# A nanobody against a Roadblock/LAMTOR2 domain protein

The target, a Roadblock/LAMTOR2 domain-containing protein from Parapedobacter: MKNQDDMKAFLENINELVFVVCEANGGAFTAIEGNLGLIAMGDSEESLHTAIREQVNTFFKGKFSGIVRVRTFTDTVLSITPRP

The starting nanobody, numbered sequentially rather than by an antibody scheme: QVQLVESGGGSVQAGGSLRLSCAASGRIGSNYFMAWFRQAPGKERENVAVIKWSSGRTYYAESVKGRFTISRDNAKNTVYLQMNSLKPEDTAVYYCAAIPISYSTKTIDDIKVYWGQGTQVTVSS

Here is the predicted structure of the unmutated complex.
């Protein structure tokens, strides 16, 4: 089918996906890939990565070839107190 | 709903450059990919370059990396393809495509594409 072949060609060139991870209350994780709108959730890093792989494979019907980058950021809070 | 009009095609000697434009007559949503495809006679249409409208993230076919650049101008609702170091094998009809993808797009089978009419590029040796 012409449209299916065109979409296969389009998707073969999408070879890097970036998921940004947010930690929710209680340690749950949500990862969002903002270009394709993929969402994955997990209650641990391992279950989150499993969910990401499942979402990518579902969307691409197992044909994804490339890298998946999982980005998190964390805060480090430094308290600065006056010295006597 | 978007309508696309390509321009900038023509004939050029190998090693030359051309810049294609794709003007959209409608809103390009933040969730859209915009893309250039090309089709040479007797061959399947292939994707050349992709840009995500909102992020500006780009992707290229291996055959054009380093030679072609896709870009966008939000104010003009226009996508460009700068083609440098052109080769005879780049000869094709080039099509602009608008590809909306959202959270309701569950698999690649759900993707809908809006096509332009195409513009001819001919590269002579």
């Amino acid at each position: 089918m012409k449209n299916q072949d065109d979409m296969k060609a389009f998707l073969e060139n999408i070879n890097e996906l970036v998921f940004v991870v947010c930690e929710a209350n209680g340690g749950a994780f949500t990862a969002i890939e903002g270009n394709l709108g993929l969402i994955a959730m997990g209650d641990s890093e391992e279950s989150l990565h499993t969910a990401i792989r499942e979402q990518v494979n579902t969307f691409f019907k197992g044909k994804f070839s490339g890298i998946v980058r999982v980005r998190t950021f964390t805060d480090t809070v430094l308290s600065i107190t006056p010295r006597p | 709903q978007v309508q696309l009009v390509e321009s900038g095609g023509g004939s050029v000697q190998a090693g030359g450059s051309l810049r294609l434009s794709c003007a959209a007559s409608g809103r390009i949503g933040s969730n859209y990919f915009m893309a250039w495809f090309r089709q040479a006679p007797g061959k399947e249409r292939e994707n050349v370059a992709v840009i995500k409208w909102s992020s500006g993230r780009t992707y290229y076919a291996e055959s054009v990396k380093g030679r072609f650049t896709i870009s966008r101008d939000n104010a003009k609702n226009t996508v460009y393809l700068q083609m440098n170091s052109l080769k005879p094998e780049d000869t094709a009809v080039y099509y602009c495509a608008a590809i909306p993808i959202s959270y309701s797009t569950k698999t690649i089978d759900d993707i809908k594409v809006y096509w332009g009419q195409g513009t001819q590029v001919t590269v002579s040796s």

The site centered on a target helix bearing M7, F10 and L11, flanked by I14, the N35–L36 loop and a second helix carrying F59. The binder's F33, V50, I99 and I101 surrounded target F10, while its CDR3 reached target M7 and F59. At the rim, binder R45, R57 and D109 formed salt bridges with target D6, E16 and K61, respectively.

All structures and binding outcomes here were predicted from modeled complexes, not measured. Each round mutated the template, meaning the best design so far, and was judged against it.

1. F33T with Y59I gave a far worse predicted binder. Binder F33 had covered target F10, I14, N35 and L36, while binder Y59 lay against target N13 and I14 and hydrogen-bonded to the E16 backbone. The variant could not be placed reliably, perhaps because two smaller, branched side chains could not replace the rings. The starting design remained the template.

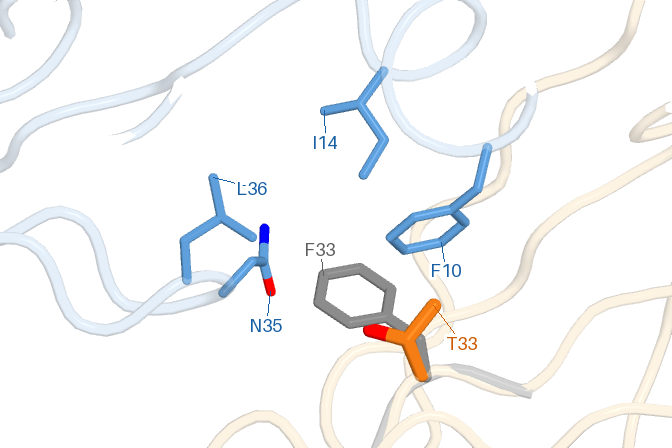
F33T overlaid on the earlier pose beside target F10, I14, N35 and L36, with the old side chain gray, the new one orange and target residues blue. In every panel, a dashed line is a polar contact in that particular model; the description keeps to bonds found in a majority of the models.

2. With S102P, Y103S and V113D, the binder was expected to bind far less tightly, and the mutations were dropped. In CDR3, S102 had grazed target L36, Y103 had rested on target G37 and I39, and V113 on target M7. No dependable complex emerged. A carboxylate against methionine was a plausible liability, though it was not tested alone.

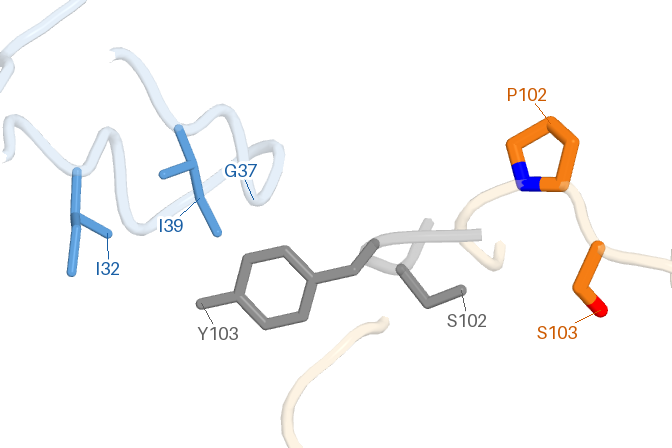
Y103S and S102P superimposed on the earlier pose, near target I32, G37 and I39.

3. The sequence containing Y59F and K106S bound with about unchanged tightness in the model, so the template stayed. The new phenylalanine still covered target N13 and I14 but, lacking a hydroxyl, lost the bond to the target E16 backbone. Binder position 106 only brushed target T58 and F59, before and after. The ring seemed to matter more than its hydroxyl here.

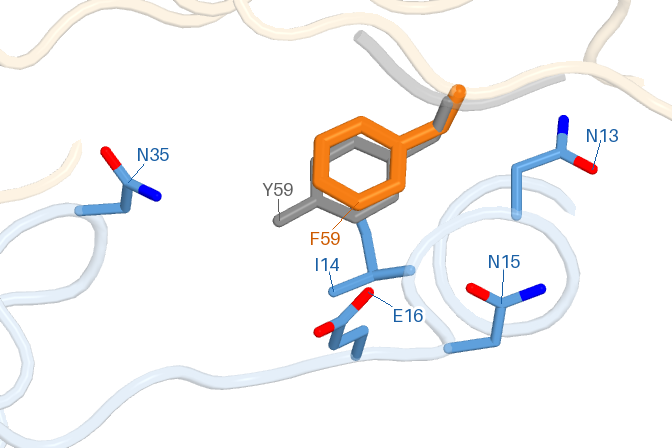
Y59F beside target N13, I14, N15, E16 and N35.

4. Following V50I, I99L and I108Y, the target was predicted to be bound better, and all three entered the template. Binder I50 stayed on target F10, and L99 reached target M7 as well as F10. Binder Y108 kept the isoleucine's contacts with target L11, F59 and K61, including the backbone hydrogen bond to F59, and added M7 and F60. Fuller coverage of this hydrophobic surface probably helped, although no single mutation could be credited.

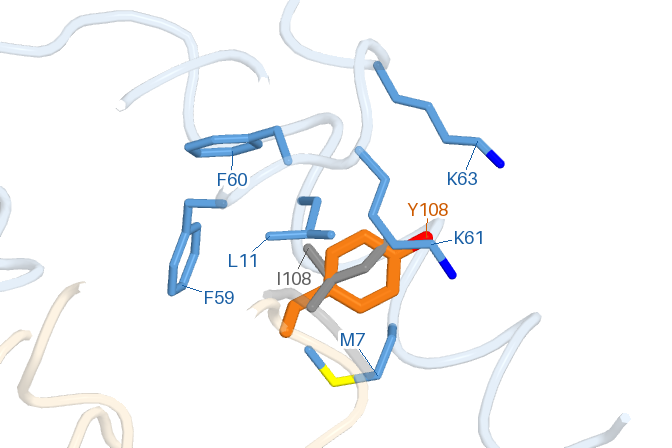
I108Y among target M7, L11, F59, F60, K61 and K63.

5. Y103S, K112T and V113P together seemed to help predicted binding and were carried forward. Binder Y103, by now only skimming target G37, became a serine with no stable contact, and position 112 made none either way. Binder P113 kept the valine's place on target M7, and binder T107 picked up target F59. Proline may have stiffened CDR3, but the contacts did not clearly explain the gain.

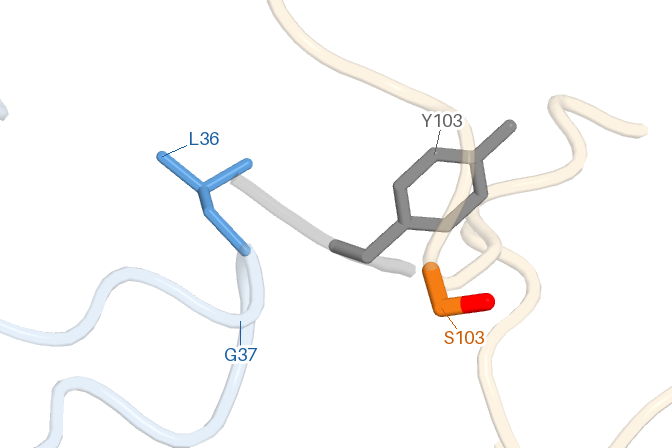
Y103S near target L36 and G37.

6. R57N, I101L and T107E appeared severely detrimental to modeled binding and were discarded. Binder R57 had paired with target E16, I101 had just reached target L36, and T107 had lain on target F59 and K61. No credible pose remained. Removing the salt bridge or putting a charge beside the phenylalanine could each have contributed.

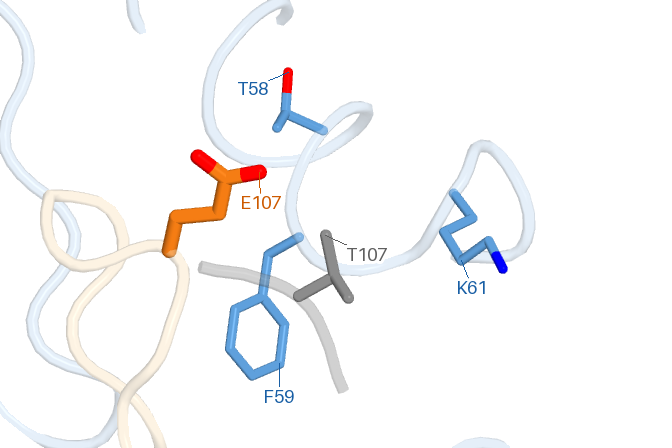
T107E laid onto the earlier pose, with target T58, F59 and K61.

7. L99I, D109N and I111N produced a much poorer predicted binder, with no reliable placement, and the template was retained. Isoleucine had already served at binder position 99, so suspicion fell on the asparagines. One removed the charge that paired with target K61, and the other put a polar amide where binder I111 had met target M7.

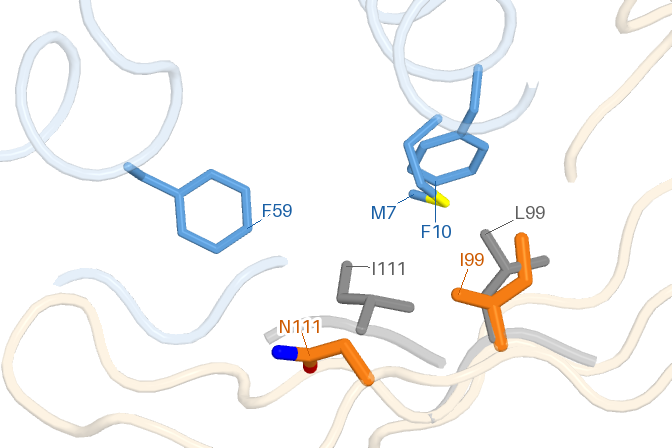
I111N and L99I overlaid on the earlier pose, beside target M7, F10 and F59.

8. With I50L, K52H and Y59K, binding was expected to be much weaker, and none was kept. These CDR2 positions had covered target F10, N13 and I14 and hydrogen-bonded to the backbones of target N35 and E16. The modeled pose became uncertain. Histidine may have lacked lysine's reach, and lysine at 59 offered no flat face for packing.

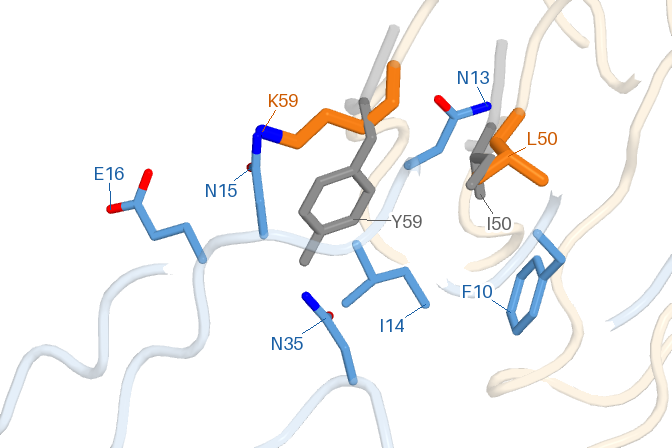
Y59K and I50L with target F10, N13, I14, N15, E16 and N35.

9. The sequence containing S102P and K106I bound far more loosely in the prediction and was set aside, having no convincing pose. Binder S102 had made no lasting contact, and K106 had merely grazed target T58 and F59, so the contacts did not account for the loss.

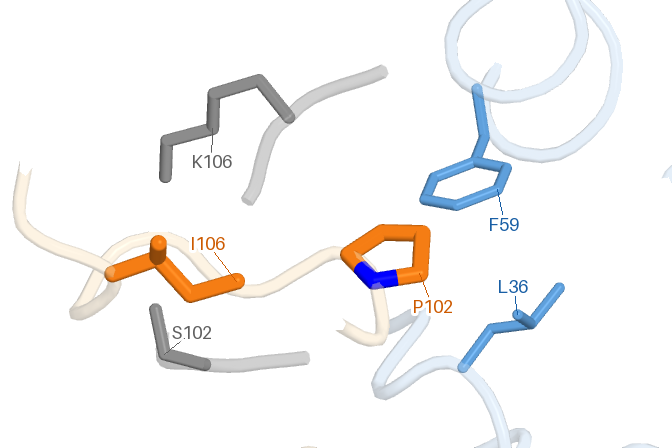
K106I and S102P superimposed on the earlier pose, near target L36 and F59.

10. After R57T, Y59F and P113N, the target was predicted to be bound far worse than by the template, which stood. The variant had no dependable pose. Y59F had been tolerated in round 3, but here both of the binder's polar links to target E16 were removed together. A polar residue also replaced the proline against target M7.

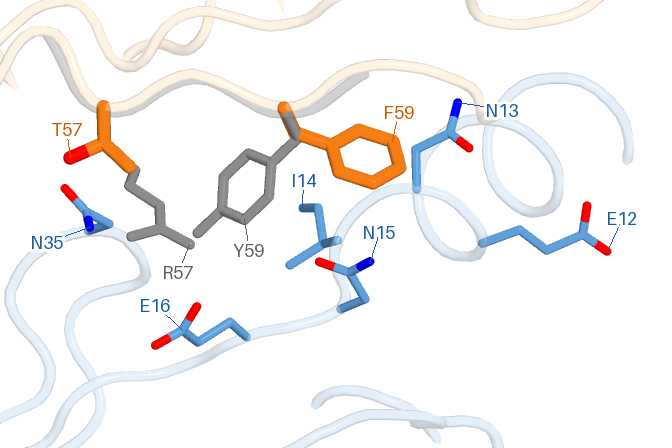
Y59F and R57T laid onto the earlier pose, with target E12, N13, I14, N15, E16 and N35.

11. F33Y, I50P and K52H seemed to hurt predicted binding badly and were not adopted. Binder F33 and I50 had both lain on target F10, with K52 bonded to the target N35 backbone. The complex was no longer modeled with confidence. The added hydroxyl might have crowded the contact, proline might have disturbed the binder's strand, and histidine was again a suspect.

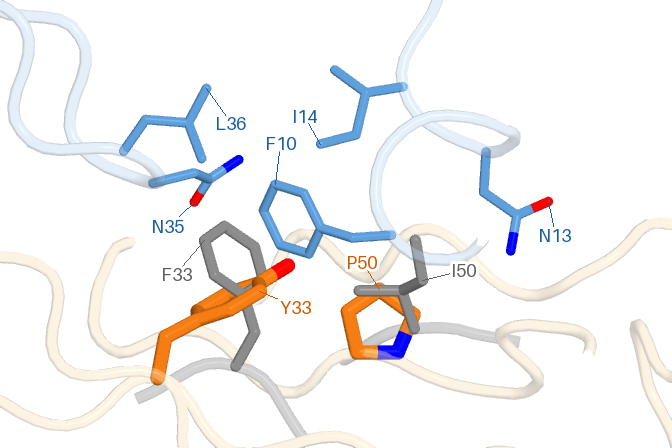
F33Y and I50P beside target F10, N13, I14, N35 and L36.

12. L99D with Y108R appeared strongly detrimental to computed binding, leaving the template unchanged. No trustworthy pose was found. Both mutations put charges where binder side chains had covered hydrophobic target residues, M7 and F10 for L99, and M7, L11, F59 and F60 for Y108. Burying those charges was probably costly, and the arginine might also have been repelled by target K61.

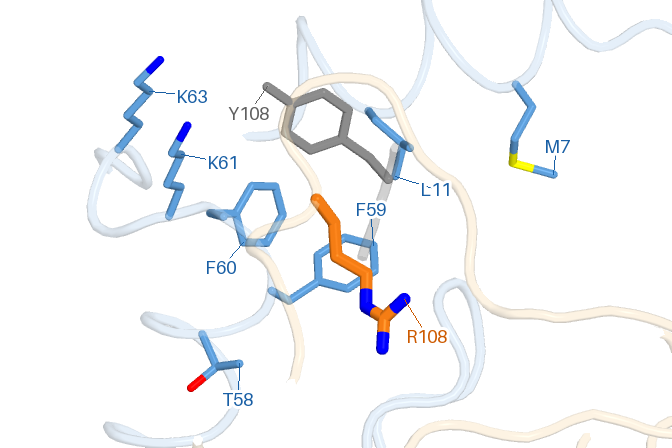
Y108R among target M7, L11, T58, F59, F60, K61 and K63.

13. R57N, L99M and K106M made a worse predicted binder and were dropped. Binder M99 preserved the contacts with target M7 and F10, and position 106 stayed marginal. Binder N57 hydrogen-bonded to target N35, as Y59 now did, but the salt bridge to target E16 was gone. That loss was the likeliest cause, consistent with rounds 6 and 10.

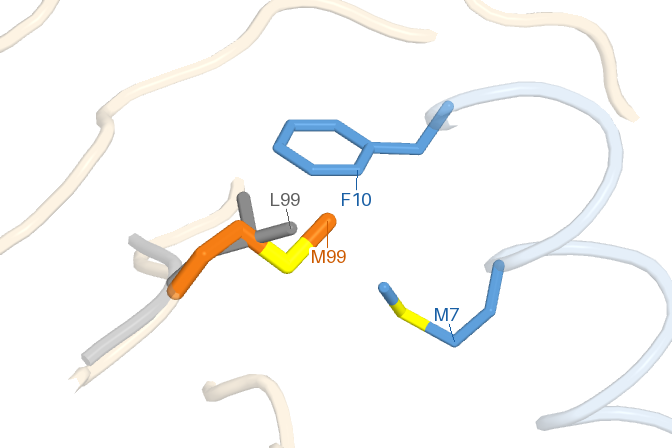
L99M against target M7 and F10.

14. With L99V and S102P, the binder was expected to bind more tightly, and this became the template. Binder V99 still met target M7 and F10, while P102 made no steady contact. Binder A35 and F37 regained target F10 and K52 added a bond to the target G34 backbone, though Y108 lost target M7. The smaller valine may have let the surfaces settle closer. Evidently P102, also present in rounds 2 and 9, was not harmful in every setting.

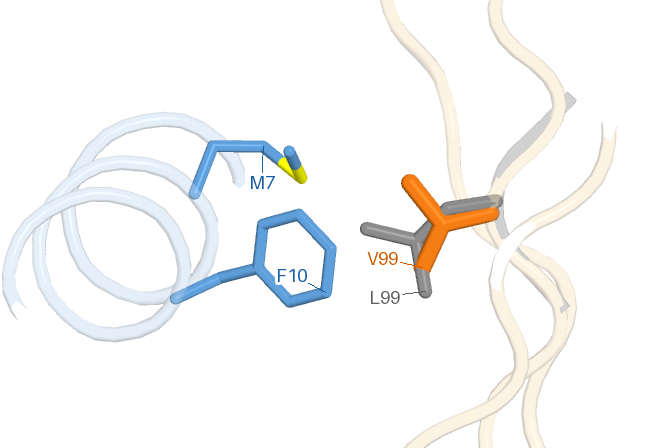
L99V against target M7 and F10.

15. The sequence containing F33Q, A35G and D109Q bound much more loosely in the model and was not kept. It could not be positioned reliably. The first two mutations stripped hydrophobic surface from around target F10, and the third removed the salt bridge to target K61. Any of these could have mattered.

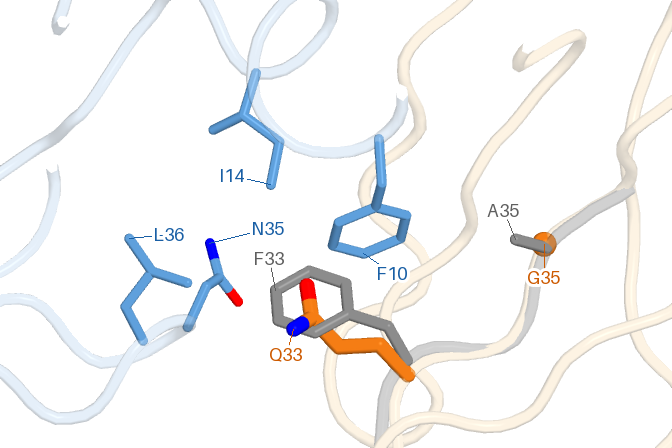
F33Q and A35G overlaid on the earlier pose, with target F10, I14, N35 and L36.

16. Following P100N and K106I, the target was predicted to be bound about as well as by the template, which was retained. Binder position 100 made no stable contact either way, and I106 only brushed target Q55, T58 and F59. Binder Y108 regained target M7 but lost F60 and its backbone bond to F59. These shifts may have roughly canceled.

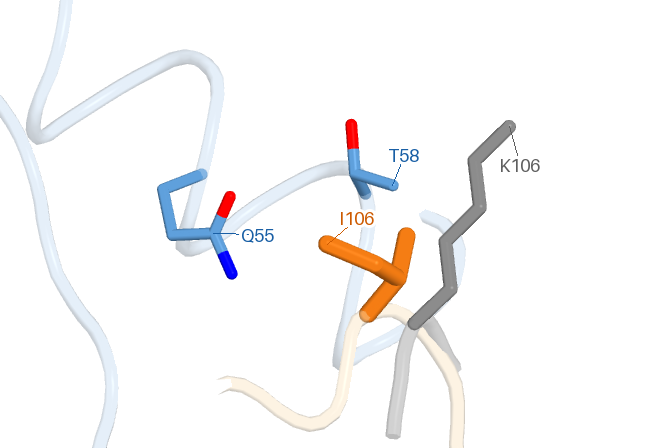
K106I near target Q55 and T58.

The best design came from round 14 and differed from the start by V50I, I99V, S102P, Y103S, I108Y, K112T and V113P. It was predicted to bind far better than the starting nanobody, with moderate confidence in the modeled interface.

Its sequence: QVQLVESGGGSVQAGGSLRLSCAASGRIGSNYFMAWFRQAPGKERENVAIIKWSSGRTYYAESVKGRFTISRDNAKNTVYLQMNSLKPEDTAVYYCAAVPIPSSTKTYDDITPYWGQGTQVTVSS

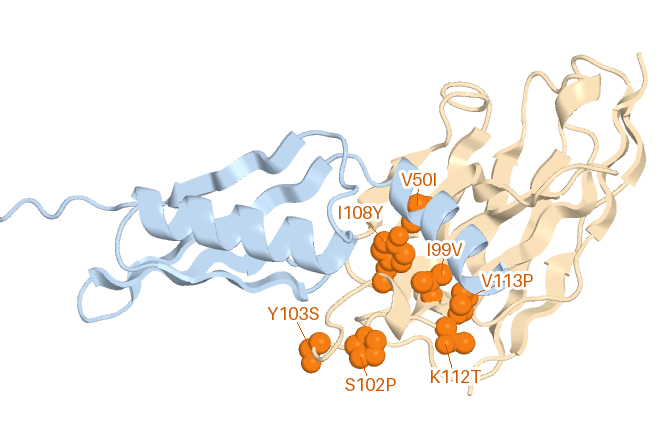
The final complex, with the target pale blue, the binder pale orange and side chains differing from the start as orange spheres.

Overall, the predictions favored hydrophobic coverage of target M7, F10, L11, I14 and F59. On the binder, that meant phenylalanine at 33, aliphatic residues at 50, 99 and 111, tyrosine at 108, proline or valine at 113, and an aromatic ring at 59. At the rim, they favored keeping binder R57 for target E16, D109 for target K61 and K52 for the backbone of target G34 and N35. Binder positions 100, 102, 103, 106 and 112 contributed little direct contact and varied more freely, depending on context. The changes to avoid were charged or polar side chains on the hydrophobic patch, loss of the rings at 33 and 59, and removal of those salt bridges, although each was tested only alongside other mutations.